Mutating a minibinder against a BON domain-containing protein

The target was a BON domain-containing protein from Planctomycetota, or possibly one domain of it: MQQSSTSQPDASFAVQADSHRNTSDRESSQETAVIKRIRFAFSTNPKVRAFSAGLQVSLEGSRIVLQGQAPSEADRQSLTALIRQAGVLGQICNHVLVG

The starting design was a 94-residue minibinder: SSEIERRIERIKRRFETISVQRLSLAERLYNMIESGGSSSKIRKMEELLEKIQPLQMKVVNILDNQPDISEETIREMESLLDEIESLIREVRGI

The two are predicted to dock like this:
């Protein structure tokens, strides 16, 4: 812990720094990075991009949880494939509804 | 065996690396489309990136569904990854 209070407001953006012994912040940053990669993958696919703003992507432990709506079953299934194609191999729980 | 497990772990890391590389190229494609880039370059990039997807899914299907992965299956996954890397190099040459 840096007590020399010289410097920076602690809370604002320390998340981006490589911290040594801050396991909770590192886990949160890694989880955010995985979600950002998934959202980025959605944005690069024209069909998915059209409805992706209404999707919710979250982590429950190591599981990826998807919620929201897709226009068709094919669209819903494509979300799982896109996540895999982004290199994410963890468990995916696709709770997206069709309709 | 632990040797097979180590090769599978390397395959998973390699798969993640090439998948992130493909995603970066998909971003480049998206930016070309948005900026009104060359239609022939866009079409060629789309074609090559589309070829990568089924190869990725073959690797994923093996990894997700097989408790016992044979030497032959490991070599199949390594060959699929080699093919993906070759396609990525082609896209980068556009």
């Amino acid at each position: 812990m840096q007590q020399s209070s010289t410097s920076q407001p602690d809370a604002s953006f320390a998340v981006q720094a490589d911290s040594h012994r801050n396991t909770s912040d590192r886990e949160s940053s890694q989880e955010t990075a995985v979600i950002k990669r998934i959202r980025f993958a959605f944005s690069t696919n024209p069909k998915v991009r059209a409805f992706s703003a209404g999707l919710q992507v979250s982590l429950e432990g190591s599981r990826i949880v998807l919620q929201g709506q897709a226009p068709s079953e094919a669209d819903r299934q494509s979300l799982t494939a896109l996540i895999r194609q982004a290199g994410v191999l963890g468990q995916i729980c696709n709770h997206v509804l069709v309709g | 065996s632990s040797e097979i497990e180590r090769r599978i772990e390397r395959i998973k890391r390699r798969f993640e690396t090439i998948s992130v590389q493909r995603l970066s190229l998909a971003e480049r494609l998206y930016n070309m489309i948005e900026s009104g880039g060359s239609s022939s370059k866009i079409r060629k990039m789309e074609e090559l990136l589309e070829k990568i997807q089924p190869l990725q899914m073959k690797v994923v299907n093996i990894l997700d569904n097989q408790p016992d992965i044979s030497e032959e299956t490991i070599r199949e996954m390594e060959s699929l990854l080699d093919e993906i890397e070759s396609l990525i190099r082609e896209v980068r040459g556009i």

The site was mostly helical, with target residues R37, F40, A41 and T44 along one stretch, A81, R84, Q85 and A86 along another, and G87 and L89 in a loop. The binder faced it with its first two helices. Nothing here was measured in an experiment; structures and binding effects alike were computed. At each step, a script mutated the best design so far, which we will call the reference.

The first step, L23N with Q53S, was predicted to be very harmful. Binder L23 had nestled among target R37, F40, A41 and A86, while binder Q53 hydrogen-bonded to target Q85. The variant could not be placed reliably. A polar asparagine probably suited that largely hydrophobic patch poorly, though either mutation could have been responsible.

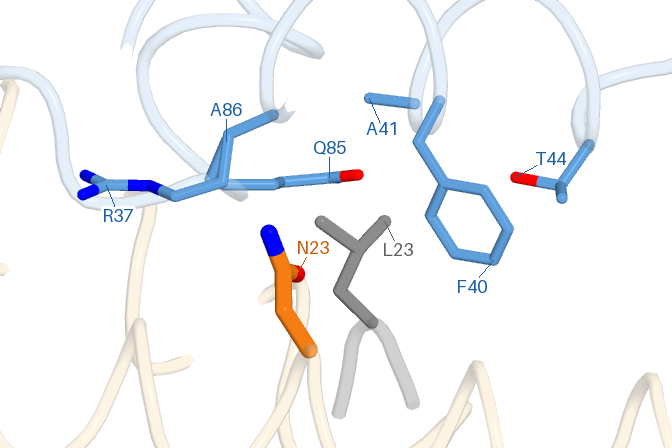
Binder L23N near target R37, F40, A41 and A86, with the old side chain gray, the new one orange and target residues blue. Here and below, any dashes link polar atoms that lie close in one sampled model; the text follows the consensus of the predictions, so the two can differ.

S19A with R28K gave a better predicted binder, which became the reference. In the binder's first helix, position 19 still rested against target A86, while neither residue at 28 made steady contact. Binder M57 also gained contact with target A81. Alanine plausibly helped by favoring the helix and matching a nonpolar neighbor, but it was never tested alone.

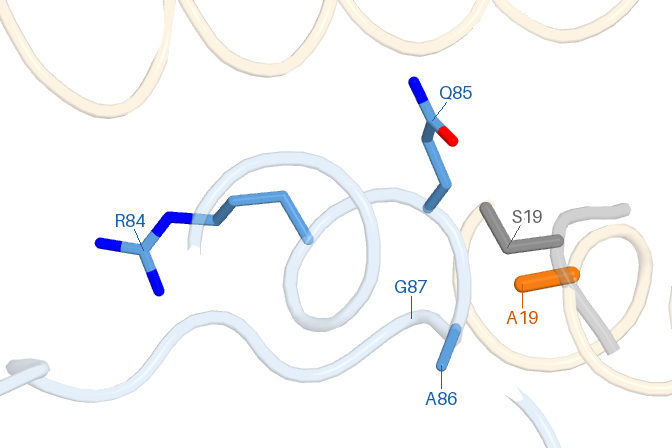
Binder S19A beside target A86 and G87.

With those mutations carried forward, F15M and L23V were predicted to make binding far worse. Binder F15 had lain against target R84, G87 and L89, and L23 against the patch around target F40. No dependable complex emerged, perhaps because flexible methionine and shorter valine could not fill the same spaces.

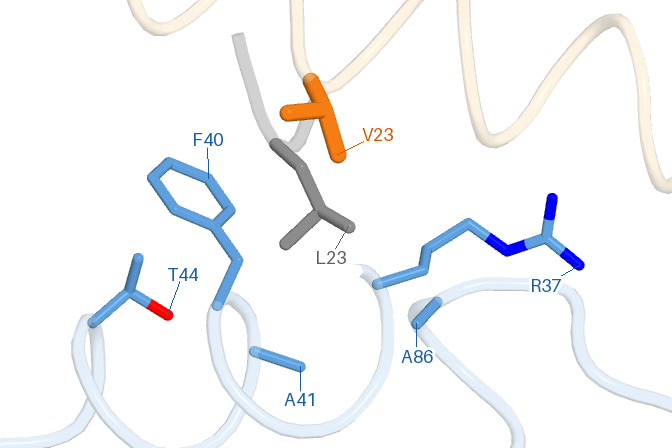
Binder L23V among target R37, F40, A41 and A86.

In the binder's second helix, Q56L with M57Y produced a much poorer predicted binder. Q56 had hydrogen-bonded to the backbone of target Q85, and M57 had touched target A81, R84 and Q85. The new arrangement was uncertain, but a leucine side chain cannot make that bond, and tyrosine may have been too bulky.

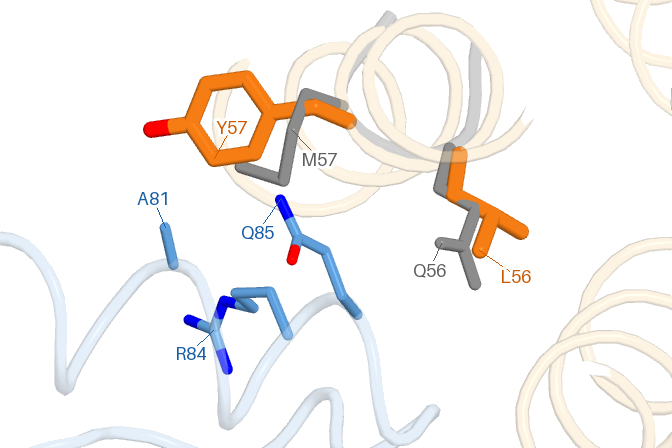
Binder M57Y and Q56L, overlaid on the earlier pose, near target A81, R84 and Q85.

The pair E16K and E27Q was predicted to be harmful. Binder E16 had formed a salt bridge with target R37, and lysine put a positive charge beside that arginine instead. Binder position 27 kept its contact with target F40, so charge repulsion seemed the likelier cause.

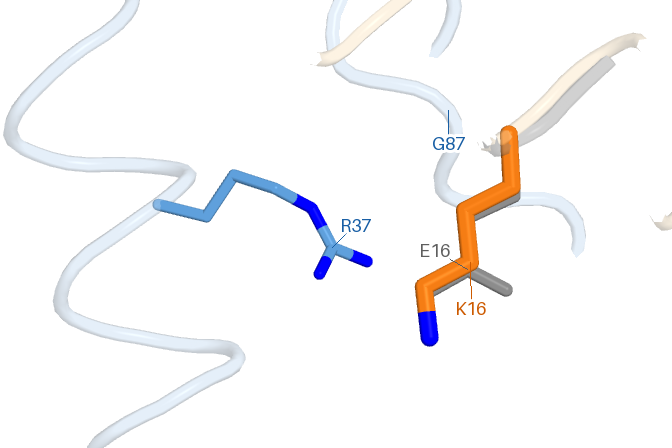
Binder E16K beside target R37 and G87.

A variant carrying E16V and Q53H was predicted to bind worse. The valine only grazed target R37 and G87, with no salt bridge, although the histidine preserved a hydrogen bond to target Q85. The binder shifted: its D64 gained a hydrogen bond to the backbone of target G90, while its L23 and M57 lost some packing.

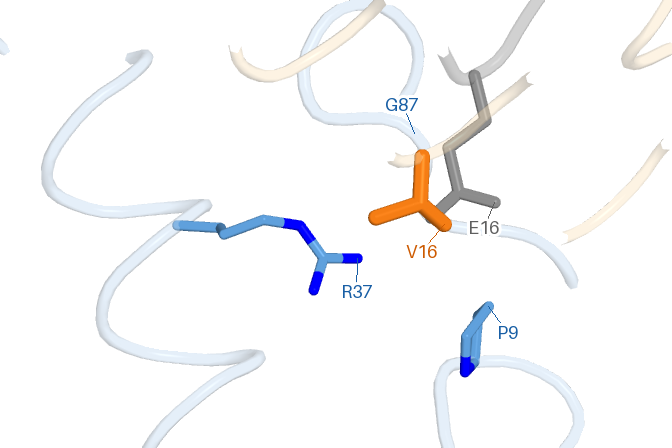
Binder E16V with target P9, R37 and G87.

Next came R22A with Q53A, a poorer predicted binder. Binder R22 had merely brushed target Q85, and A22 made no lasting contact. A53 still touched Q85 but could not hydrogen-bond to it. Binder L23 and M57 also lost packing, and a hydrogen bond gained between binder Y30 and target R49 apparently did not compensate.

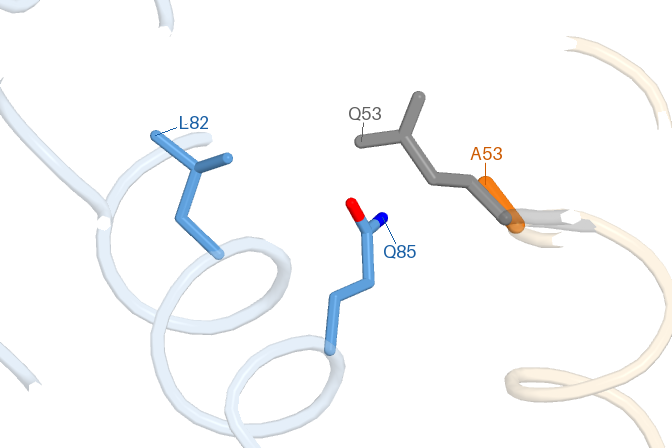
Binder Q53A near target L82 and Q85.

Q53N together with Q56H was predicted to be strongly harmful. Both binder glutamines had hydrogen-bonded to target Q85, and without them no convincing placement was found. The replacements were polar too, which suggested that reach and geometry mattered beyond polarity alone.

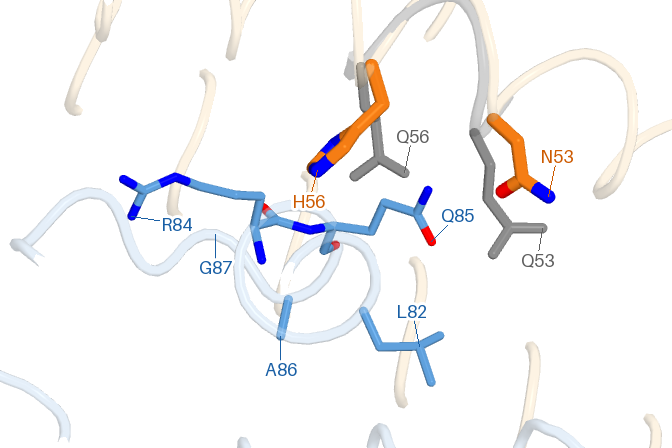
Binder Q56H and Q53N, superimposed on the earlier pose, around target R84, Q85 and A86.

With F15A and Y30F, predicted binding was far worse. Alanine removed the binder ring that had covered target R84, G87 and L89. Phenylalanine removed the hydroxyl of binder Y30, a residue that in the reference hydrogen-bonded to the backbone of target T44 and N45. The resulting complex was too uncertain to interpret, and either loss could have mattered.

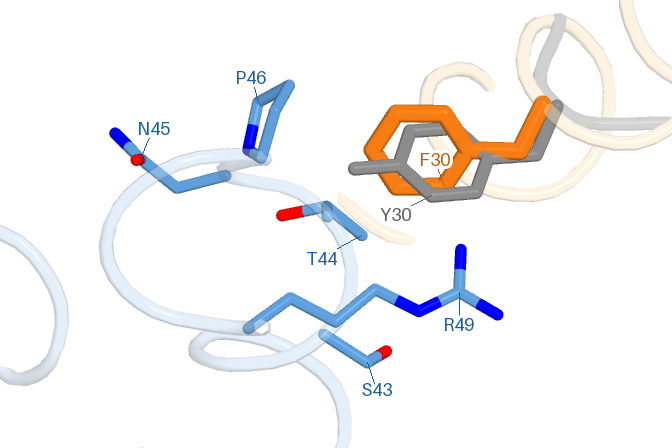
Binder Y30F, laid over the earlier pose, near target T44, N45 and R49.

Combining E16F and V20L made a much poorer predicted binder. Both new side chains leaned on target R37, but neither could pair with its charge. Elsewhere, binder R22 gained a hydrogen bond to target Q85, and binder K12 lost contact with target L89. Nonpolar contact seemed a poor substitute for the salt bridge.

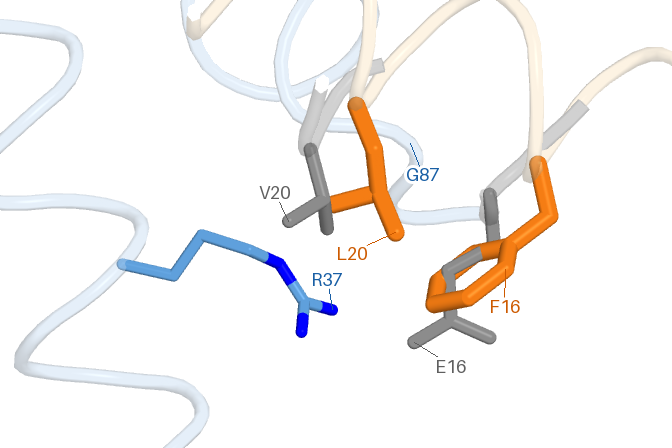
Binder E16F and V20L beside target R37 and G87.

The step to Q56N and V60N was predicted to do great harm. Binder Q56 had reached the backbone of target Q85, and V60 had sat against target R84. The variant had no trustworthy position on the target. Asparagine may have been too short at 56, too polar at 60, or both.

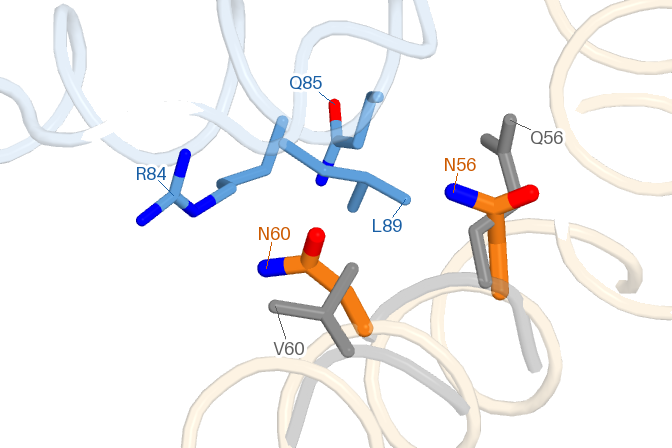
Binder V60N and Q56N, overlaid on the earlier pose, with target R84, Q85 and L89.

L23W with Y30F was predicted to bind worse. The tryptophan kept contact with target R37 and F40 but not A41 or A86, and binder F30 met F40 in place of the tyrosine's backbone hydrogen bonds. Binder E16 lost its salt bridge as well. The large indole ring may not have fitted where leucine had.

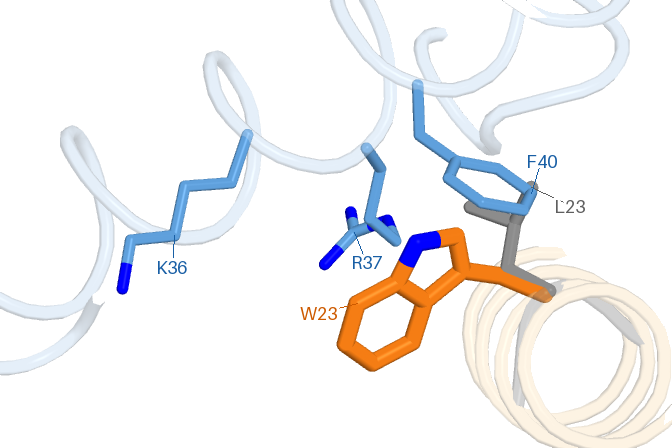
Binder L23W near target K36, R37 and F40, with the old binder laid onto the new pose.

For A19S with M57N, the prediction was much weaker binding. The restored serine scarcely reached target A86, while the asparagine traded methionine's broad packing for a hydrogen bond to target Q85. Binder Q53 lost its own bond to Q85, and binder L23 parted from A86. Together, these polar replacements appeared to loosen the fit.

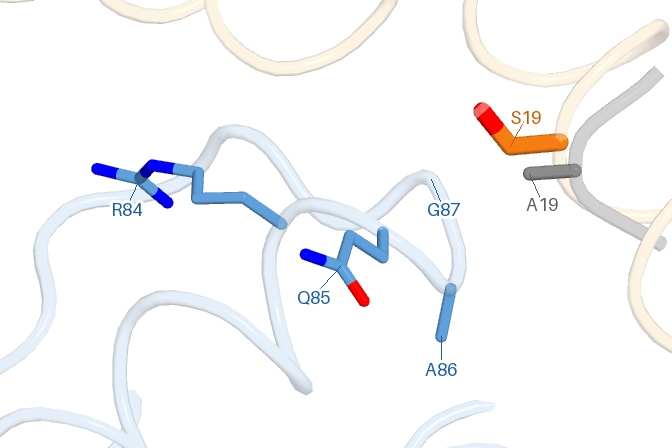
Binder A19S beside target Q85, A86 and G87.

K12R and M57A together were predicted to be very harmful. Arginine at binder position 12 touched target L89 as lysine had, but alanine at 57 held none of methionine's contacts with target A81, R84 and Q85. That missing packing was the more plausible explanation.

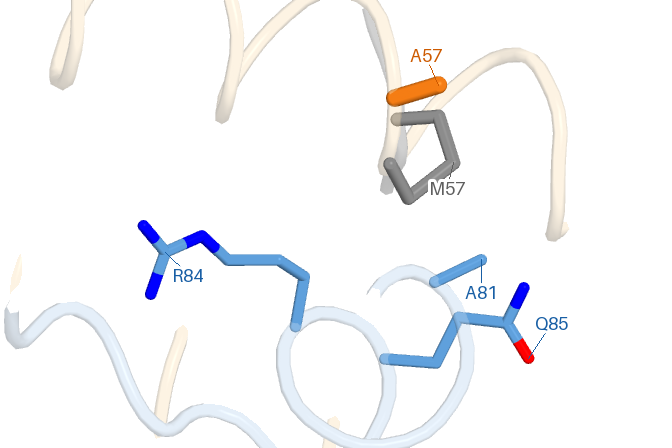
Binder M57A opposite target A81, R84 and Q85.

Pairing E27N with Q53L yielded a poorer predicted binder. Binder N27 still met target F40, L53 still met target Q85, and Y30 gained a hydrogen bond to target R49. Leucine could not hydrogen-bond to Q85, which may have contributed, though the contacts did not settle the cause.

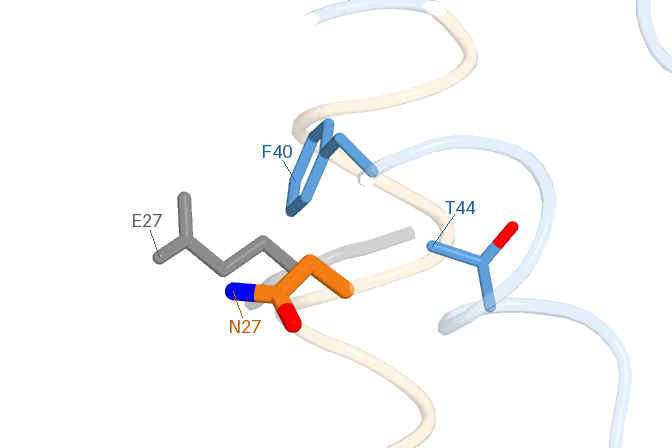
Binder E27N near target F40 and T44.

V20I with A26F was predicted to be helpful, and this variant became the reference. Binder I20 stayed against target R37, while F26 reached target F40 as well as T44, which alanine had already touched. Binder Y30 also settled against F40. The added aromatic packing may have outweighed losses that included binder Q53's hydrogen bond and M57's contact with target R84, although the isoleucine could share the credit.

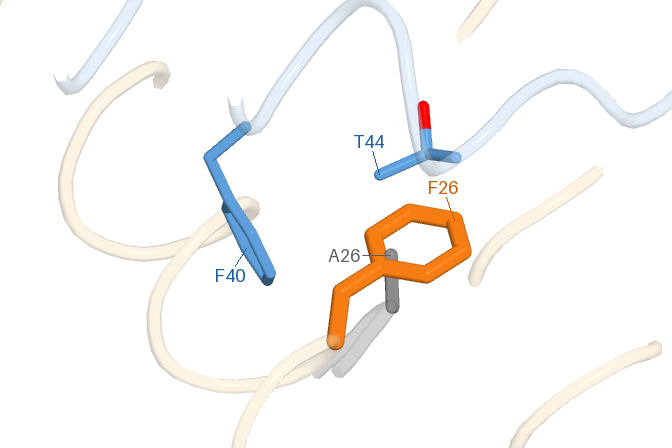
Binder A26F beside target F40 and T44.

The best predicted binder overall carried S19A, V20I, A26F and R28K: SSEIERRIERIKRRFETIAIQRLSLFEKLYNMIESGGSSSKIRKMEELLEKIQPLQMKVVNILDNQPDISEETIREMESLLDEIESLIREVRGI

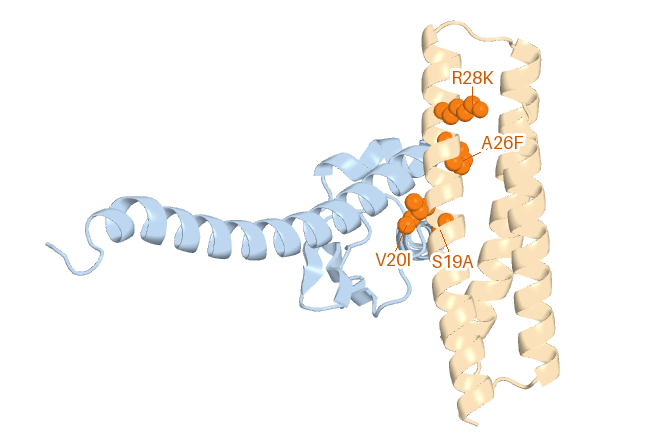
The final complex, with the target pale blue, the binder pale orange and side chains that differ from the start as orange spheres.

So what did this target want? Because mutations came in pairs, each preference remained an inference. On the binder's first helix, the predictions favored leucine at 23 for the patch formed by target R37, F40, A41 and A86, and glutamate at 16 to pair with R37. Around these, they favored a small alanine at 19 against target A86, a branched nonpolar residue at 20, phenylalanine at 15 against the target's loop, and phenylalanine at 26 with tyrosine at 30 over target F40 and T44.

On the second helix, the predictions favored glutamines at 53 and 56 beside target Q85, with the backbone hydrogen bond from 56 persisting in the final design. They also favored a long, nonpolar methionine at 57 and valine at 60. Binder D64 formed a salt bridge with target R84 but was never varied. The changes to avoid, on this computed evidence, were removing or reversing the negative charge at 16, resizing 23, replacing the glutamines, and putting small or polar side chains where larger nonpolar ones had filled the interface.